Scientist: The target is a helix-turn-helix domain-containing protein from Eubacteriales: MNERLKKLRKSLDMTQQQFADKLGVKRNTVGQWECGINALTDQTIFSICREFHVNEEWLRTGNGEMFVEETPDEEFMRMAKAVASGDTEADRMIRRTLMYFYEMDDLGRKTLMNFVKYISGNDEPSGGTEHFPATPEELEEKYPPIEEEGKKKRSS

The starting design is an antibody Fv: VH: QVQLVQSGAEVKKPGSSVKVSCKASGGSSRYGRYSWVRQAPGQGLEYLGWINTYRGITKYNEKFKGRVTITADKSTSTAYMELSSLRSEDTAVYYCARGDLNDGDPSNMGYWGQGTMVTVSS VL: DVVMTQSPLSLPVTLGQPASISCRSSQSLVDDDGDTDFYWFQQRPGQSPRRLIYKVSNRDSGVPDRFSGSGSGTDFTLKISRVEAEDVGVYYCMQDLNRRPTFGQGTKLEIK

The predicted pose of the binder on its target:
């Protein structure tokens, strides 16, 4: 296991310090794991596999592939599940952001994309003839906050 | 076995840019350290830079002073090397190289692409 | 940058005879993990380079056992016990001490 851990770290092009920082441990702890002085706990193995997307069977036994490779859709679903179950301020903000964009209609999405293009300096003609809001006040006038028009309950 | 297939030969004018692709197939992982090496006609090997595609970490040969940009697309297992502000001395064969995680040493240049000839002429 | 110096630059050899190529680095190639980050590559005429030896003395899969690497610190040697016609080509040493590889100049091996 200790030789596979070193192989993993070197495959990532990481120093022991960089690897330790990602796991929230000291550099010396990683050194002791790689030399076989200290055994990896089950909790540490789970943390390594989660942080670096490592195949747990490979790390424990050498069987199978080093990395768990996900499709883009599988990666998105895993991240969405983590955010849905998270309780940090950031997790709550990410959830609100996703719900806001998901509930936006096609006109709203198009208007937002045209606004982003305008402020970024990408002056391609839009596919539509819609007036492009020039100020935040115009944006709020055209798309007032939903909660001010009455409360909506989400279905699901 | 990793196989690396590079994009075709290019003829470029001085001052322009070239972007060479390197697509990996086979092997034990889509992730790897893709290294770029060039060889001018009748000359030795010169290292340009690498990208580790798991973390997107890059490292460059300082001799090029930011003329080299190395990127990757993990979904297609493809690495790219772009060399800008081309000069006649940039005429060379450009190679990509990668390891495989099942090799005895997966880190350095175990498998090589076929090379891409880039000719810079006025 | 670490400078790699090969000797000789041209090596004519009679078939069946031994060959030896030296490479010297401008500094020790032992890294913080205790590995010596030194490699040998072969480039046959008209072909891409091929890794022969990794970490000083370890042969890659499919490399004949007539190839051997040795050395430590700053001085390294590639030996071919009995040169065969397929061994014609250019041999490069390389270091990767700080993940900033540099190559030697190359040694052209040819049959007399």

How does it sit?

Colleague: All structures and binding changes here are computed, with no measurement behind them. HC and LC mark the heavy and light chains, each numbered sequentially; unmarked residues are the target's. LC Asp31, LC Asp33 and LC Asp35 face a basic helix bearing Lys6, Arg9 and Lys10. HC Trp50, HC Asn52 and LC Arg99 surround Asp13 in the following loop. HC Tyr54 lies against Leu12 and Phe67, and the first HC loop reaches Glu69.

Scientist: How does binding change with histidine in place of HC Ser28, which grazes Glu65 and Glu69, and tryptophan in place of HC Arg55, which rests on Met14?

Colleague: Predicted binding holds level, so the start remains our reference, the design each step builds on. The tryptophan adds Leu12, Lys22 and Phe52 as neighbours, without evident benefit.

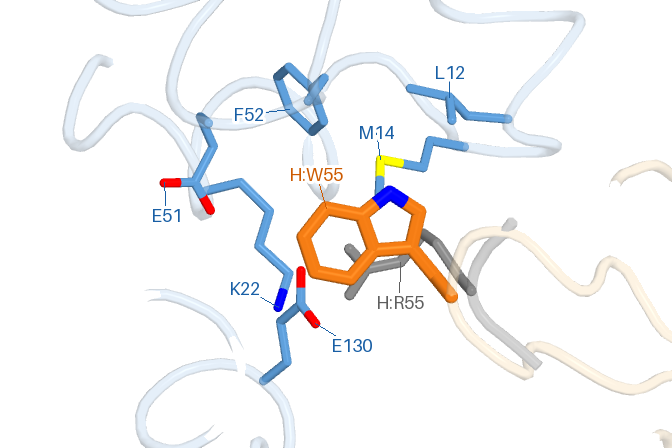
Tryptophan (orange) in place of HC Arg55 (gray), with target residues including Leu12, Met14 and Phe52 in blue. Dashes in these pictures mark polar contacts in a single prediction; some don't hold up in repeat predictions, and the text doesn't count them.

Scientist: HC Trp50 and LC Arg99 both touch Asp13, the arginine hydrogen-bonding to its backbone. Do histidine and lysine in their respective places strengthen binding?

Colleague: No, predicted binding weakens, and no reliable pose emerges. The smaller side chains may enclose Asp13 less well.

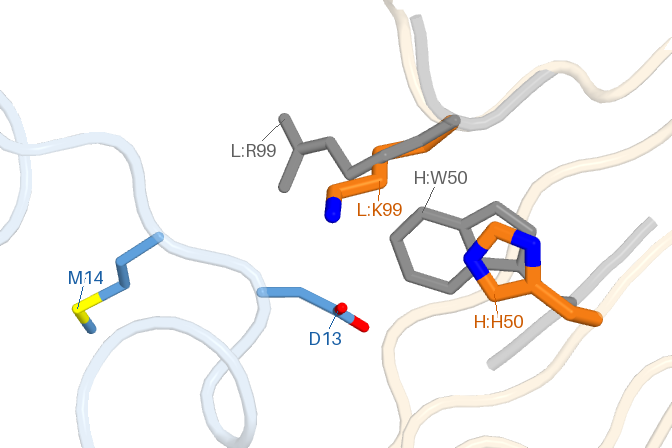
Histidine in place of HC Trp50 and lysine in place of LC Arg99, beside Asp13 and Met14.

Scientist: Would serine in place of HC Asn52, which hydrogen-bonds to Ser11 and Asp13, and tyrosine in place of HC Arg55, on Met14, improve the binder?

Colleague: Probably not; it looks worse, and its placement is uncertain. Serine may be too short to bridge both partners.

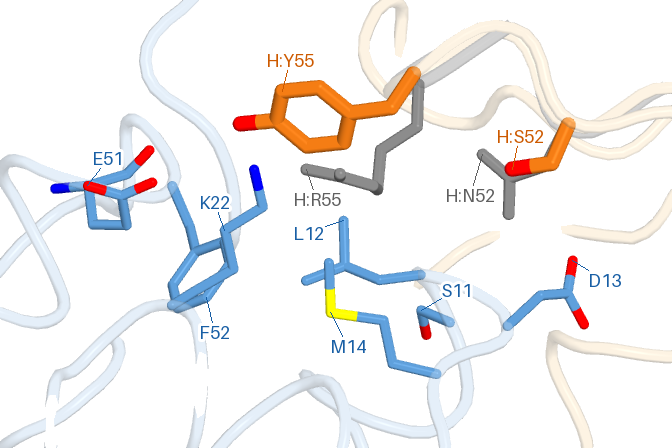
Serine in place of HC Asn52 and tyrosine in place of HC Arg55, overlaid on the reference pose near Ser11, Asp13 and Met14.

Scientist: LC Asp33 forms salt bridges with Arg9 and Lys10. Explain the effect of threonine in its place, plus histidine in place of HC Trp50 and lysine in place of LC Arg99, both beside Asp13.

Colleague: Modelled binding erodes sharply, with no dependable pose. This is worse than the latter two swaps alone, suggesting that the aspartate's charge matters.

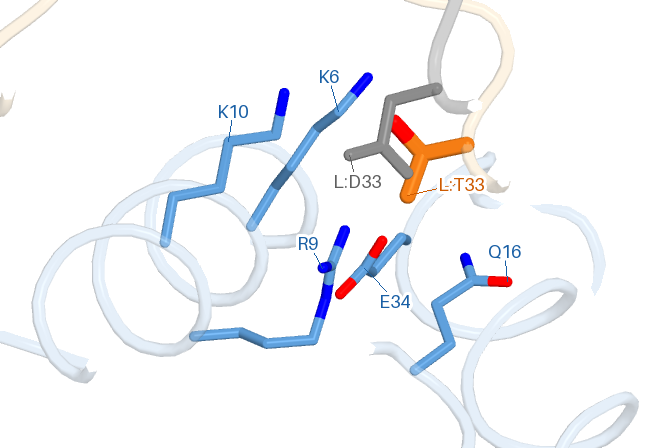
Threonine in place of LC Asp33, near Lys6, Arg9 and Lys10.

Scientist: Does binding strengthen with serine in place of HC Pro106, which touches Lys7, and alanine in place of HC Met109, which lacks steady contact?

Colleague: No, it is predicted to stay about the same. In a shifted pose, the serine hydrogen-bonds to Asp13, which also gains a salt bridge from LC Arg99. Losing a Glu69 salt bridge and a Lys7 hydrogen bond may cancel those gains.

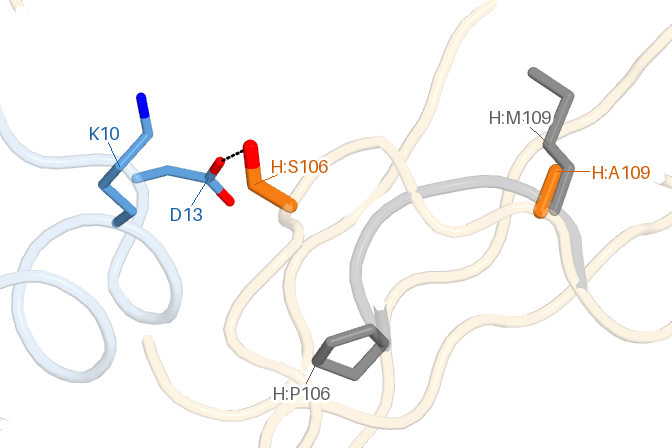
Serine in place of HC Pro106 and alanine in place of HC Met109, with Lys10 and Asp13, the reference overlaid on the new pose.

Scientist: Would it help to put histidine in place of HC Asn52, bonded to Ser11 and Asp13, and isoleucine in place of HC Leu101, which meets Lys7, Met66 and Phe67?

Colleague: Probably not; it looks unchanged. Histidine keeps the Ser11 backbone bond and leans on Leu12 and Asp13, perhaps compensating as the pose shifts and contacts with Phe67 are lost.

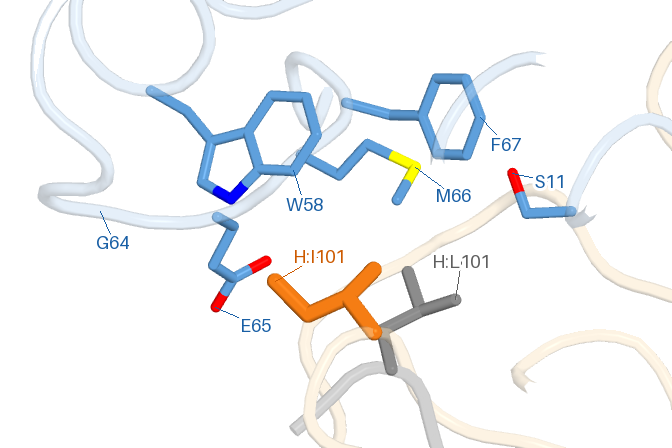
Isoleucine in place of HC Leu101, near Glu65, Met66 and Phe67.

Scientist: What happens with asparagine in place of both HC Arg33, which brushes Asp13, and LC Asp33, the partner of Arg9 and Lys10?

Colleague: Predicted binding drops steeply, leaving no trustworthy pose. Each swap removes a charge complementary to the nearby target, so either could be responsible.

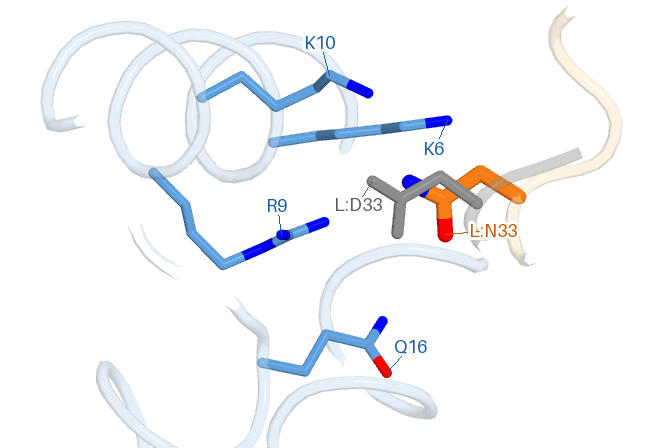
Asparagine in place of LC Asp33, overlaid on the reference pose near Lys6, Arg9 and Lys10.

Scientist: Does lysine in place of HC Arg30, salt-bridged to Glu69, with glycine in place of HC Arg33, near Asp13, strengthen binding?

Colleague: No, computed binding weakens, and the pose is unresolved. Lysine keeps its position's charge, so I suspect the glycine, which drops a charge and may loosen the loop.

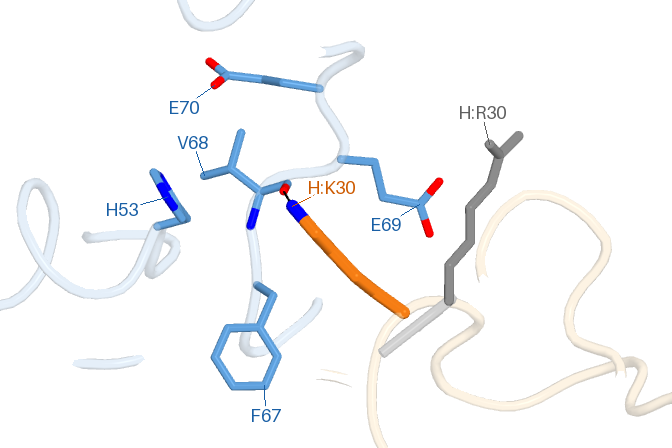
Lysine in place of HC Arg30, near Phe67 and Glu69.

Scientist: Would the binder improve with alanine in place of HC Gly32, glutamate in place of HC Asp103 and glycine in place of LC Pro101? Only the aspartate touches the target, faintly, at Lys7.

Colleague: Probably, yes, and all three enter the reference. They add no contacts themselves, but the pose shifts. HC Leu101 moves its backbone bond from Lys7 to Ser11, and HC Asn102 reaches Glu65 and Met66. Altered loop shape may be the cause.

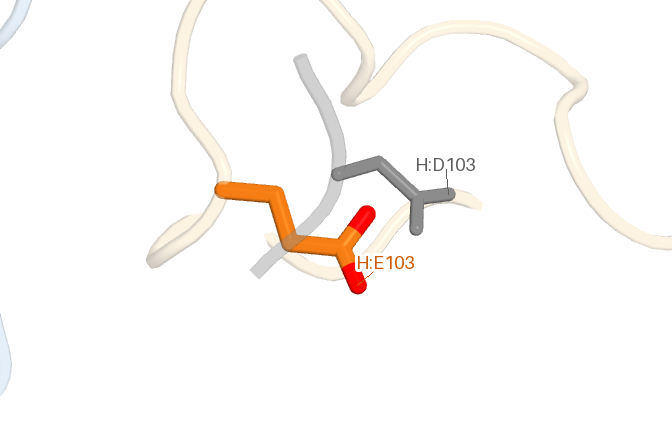
Glutamate in place of HC Asp103, the earlier binder overlaid on the new pose, with no target residue close enough to draw.

Scientist: Explain the effect of tyrosine in place of HC Ser28, barely reaching Glu65 and Glu69, and glutamine in place of LC Asp33, on the basic helix.

Colleague: This step erodes predicted binding. The pose moves, tyrosine finds no stable partner, and glutamine only skims the helix. The lost salt bridges are the likely cost.

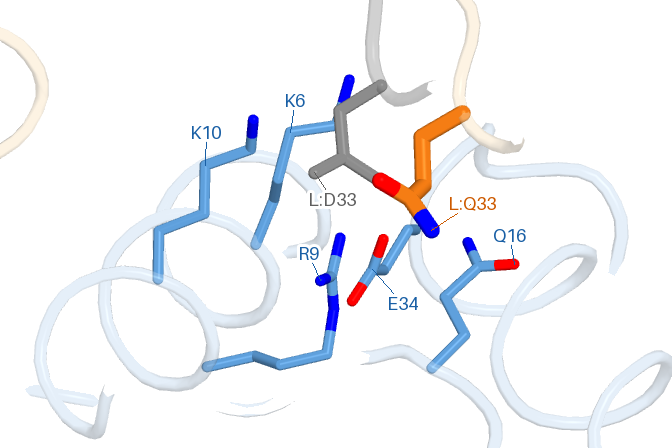
Glutamine in place of LC Asp33, near Lys6, Arg9 and Lys10.

Scientist: Does histidine in place of HC Asn108, with alanine in place of HC Gly110, strengthen binding? Neither original residue holds a target contact.

Colleague: Yes, predicted binding strengthens, and both join the reference. Neither newcomer engages the target, so contacts don't explain the gain.

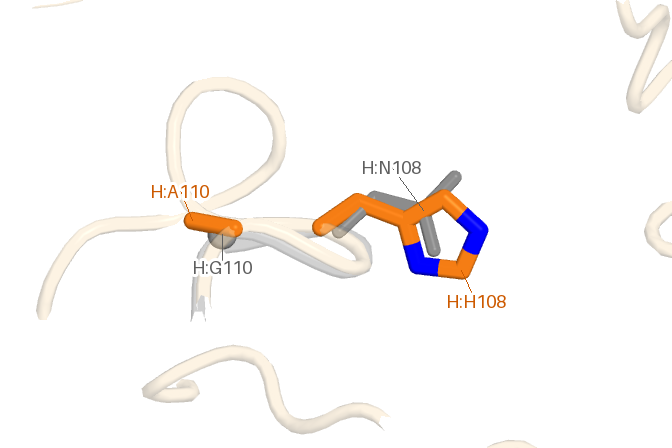
Histidine in place of HC Asn108 and alanine in place of HC Gly110, with no target residue close enough to draw.

Scientist: HC Arg55 now hydrogen-bonds to the Leu12 and Asp13 backbone. Would phenylalanine in its place help, with aspartate in place of HC Glu103, grazing Lys7, and tyrosine in place of LC Asp37, which has no steady partner?

Colleague: Probably not; it looks far worse. Phenylalanine meets Met14, Lys22 and Phe52 but cannot make those hydrogen bonds. Salt bridges from HC Asp105 to Lys10 and LC Asp33 to Arg9 also vanish, so the polar losses may outweigh the added packing.

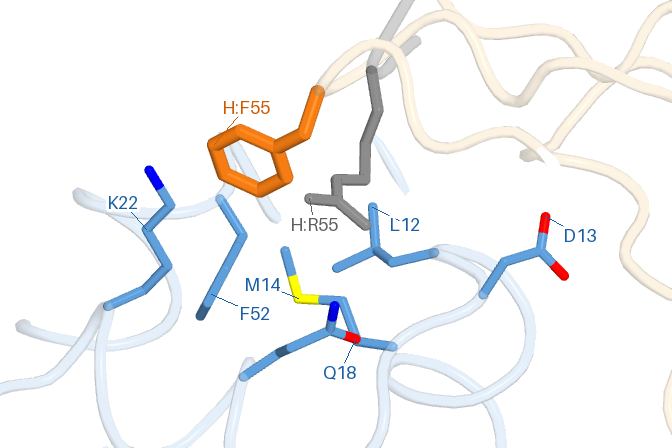
Phenylalanine in place of HC Arg55, near Met14, Lys22 and Phe52.

Scientist: How does binding respond to lysine in place of HC Arg30, paired with Glu69, and valine in place of HC Pro106, now without lasting contact?

Colleague: Predicted binding gets a boost, and the reference takes both. Lysine keeps the salt bridge, while valine stays off the target. Elsewhere, HC Arg33 bonds to the Lys10 backbone, HC Gly104 bonds to Ser11, and HC Asp105 settles against Lys10, perhaps because removing proline lets the third HC loop adjust.

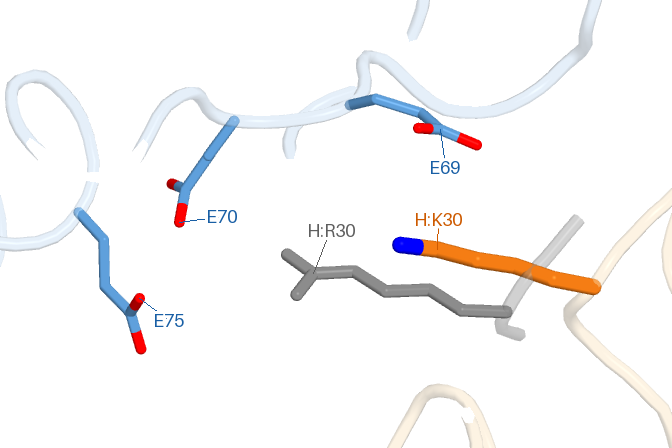
Lysine in place of HC Arg30, near Glu69, Glu70 and Glu75.

Scientist: Does binding strengthen with phenylalanine in place of HC Tyr31, on Phe67, glycine in place of HC Arg55, on Leu12 and Met14, and valine in place of HC Ile57, skimming Leu12 and Asp13?

Colleague: No, it is predicted to get far weaker. Phenylalanine touches Phe67 and Glu69, but glycine and valine lose the target, and the newly gained Lys10 and Ser11 bonds go. Uncovering Leu12 and Met14 plausibly contributes.

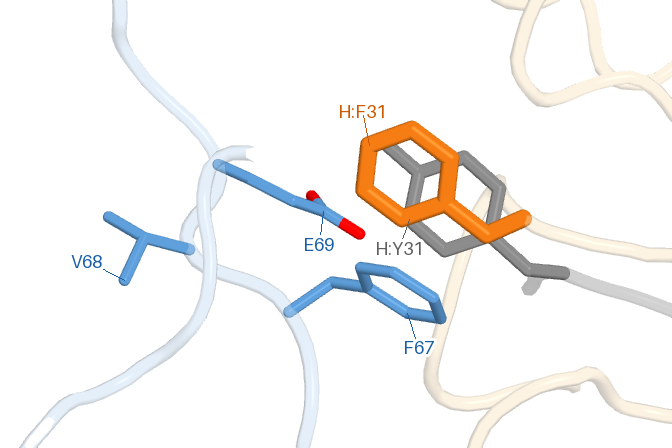
Phenylalanine in place of HC Tyr31, near Phe67, Val68 and Glu69.

Scientist: Would the binder benefit from arginine in place of HC Lys30, paired with Glu69, aspartate in place of HC Glu103, brushing Lys7 and Ser11, and serine in place of LC Asp60, without steady contact?

Colleague: Probably not; it looks worse. Arginine scarcely reaches Glu69, and HC Gly104 loses its Ser11 bond. The shorter aspartate might support that loop less well.

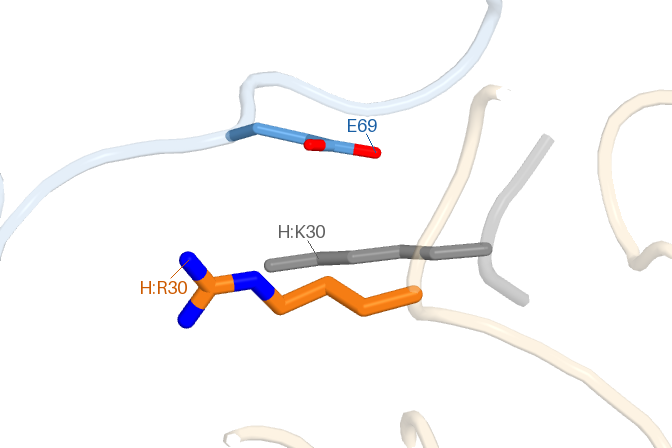
Arginine in place of HC Lys30, beside Glu69.

Scientist: Explain the effect of arginine in place of HC Asn52, bonded to Ser11 and Asp13, with tryptophan in place of HC Arg55, against Leu12 and Met14.

Colleague: Expected binding falls heavily, with no convincing pose. Since this tryptophan is tolerated in an earlier combination, crowding by the long arginine seems the likelier cause.

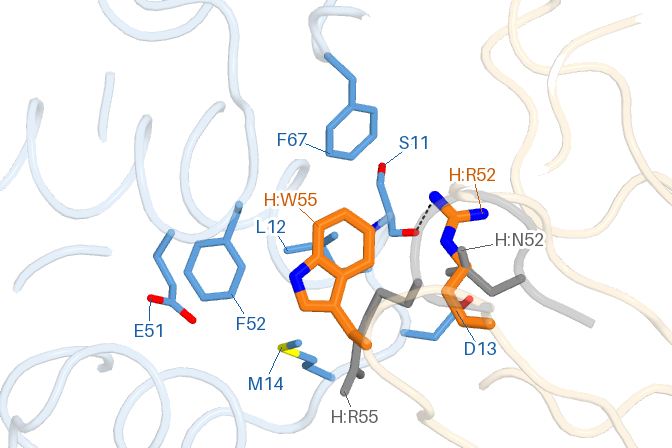
Arginine in place of HC Asn52 and tryptophan in place of HC Arg55, near Ser11, Leu12, Asp13 and Met14.

Scientist: HC Tyr54 touches Leu12 and Phe67 and bonds to the Phe52 backbone. Does tryptophan in its place strengthen binding, with asparagine in place of HC Glu103, grazing Lys7 and Ser11?

Colleague: No, predicted binding stays about the same. Tryptophan lies against His53 and Phe67, and asparagine remains peripheral. A new bond from HC Tyr31 to Glu69 may offset the lost one.

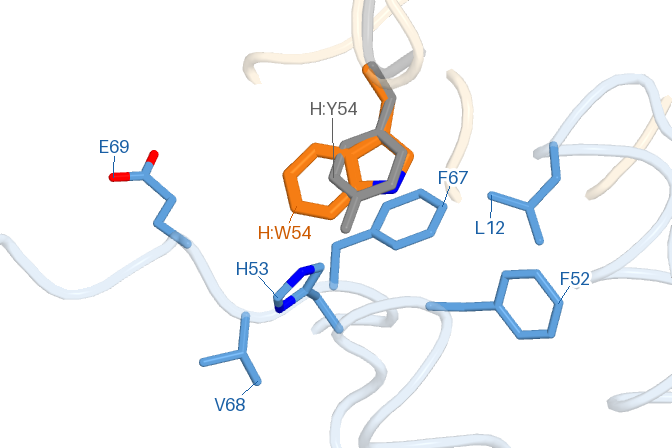
Tryptophan in place of HC Tyr54, near Leu12, Phe52, His53 and Phe67.

Scientist: Which design comes out best?

Colleague: The current reference, predicted to bind far better than the start. It carries HC Lys30, HC Ala32, HC Glu103, HC Val106, HC His108, HC Ala110 and LC Gly101: VH: QVQLVQSGAEVKKPGSSVKVSCKASGGSSKYARYSWVRQAPGQGLEYLGWINTYRGITKYNEKFKGRVTITADKSTSTAYMELSSLRSEDTAVYYCARGDLNEGDVSHMAYWGQGTMVTVSS VL: DVVMTQSPLSLPVTLGQPASISCRSSQSLVDDDGDTDFYWFQQRPGQSPRRLIYKVSNRDSGVPDRFSGSGSGTDFTLKISRVEAEDVGVYYCMQDLNRRGTFGQGTKLEIK

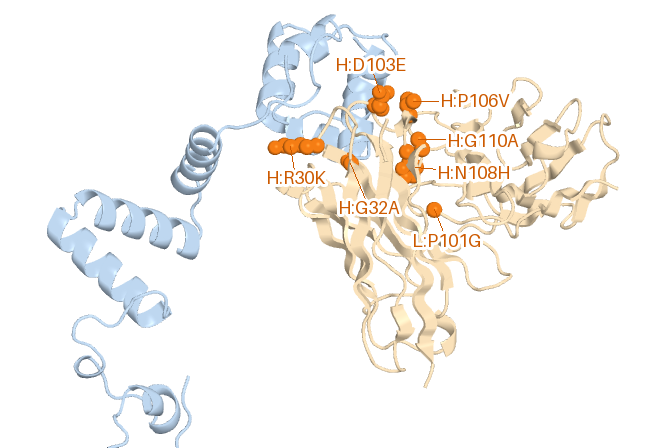
The final complex, with the target pale blue, the binder pale orange and side chains that differ from the start as orange spheres.

Scientist: What does this target want from a binder?

Colleague: The predictions favor acids at LC 31, 33 and 35 facing Lys6, Arg9 and Lys10, and the positive charges of HC Arg33 and LC Arg99 at Asp13, with HC Trp50 alongside. They favor a compact hydrogen-bonding residue at HC 52, an aromatic at HC 54 against Phe67, a long side chain at HC 55 covering Leu12 and Met14, and lysine at HC 30 for Glu69.

The gains come from grouped swaps with little direct contact, mostly in the third HC loop, which ends up hydrogen-bonding to Ser11 through its backbone. Individual effects remain inferences, but the predictions argue against neutralizing LC Asp33 or HC Arg33, putting serine or arginine at HC 52, or stripping away the side chain at HC 55.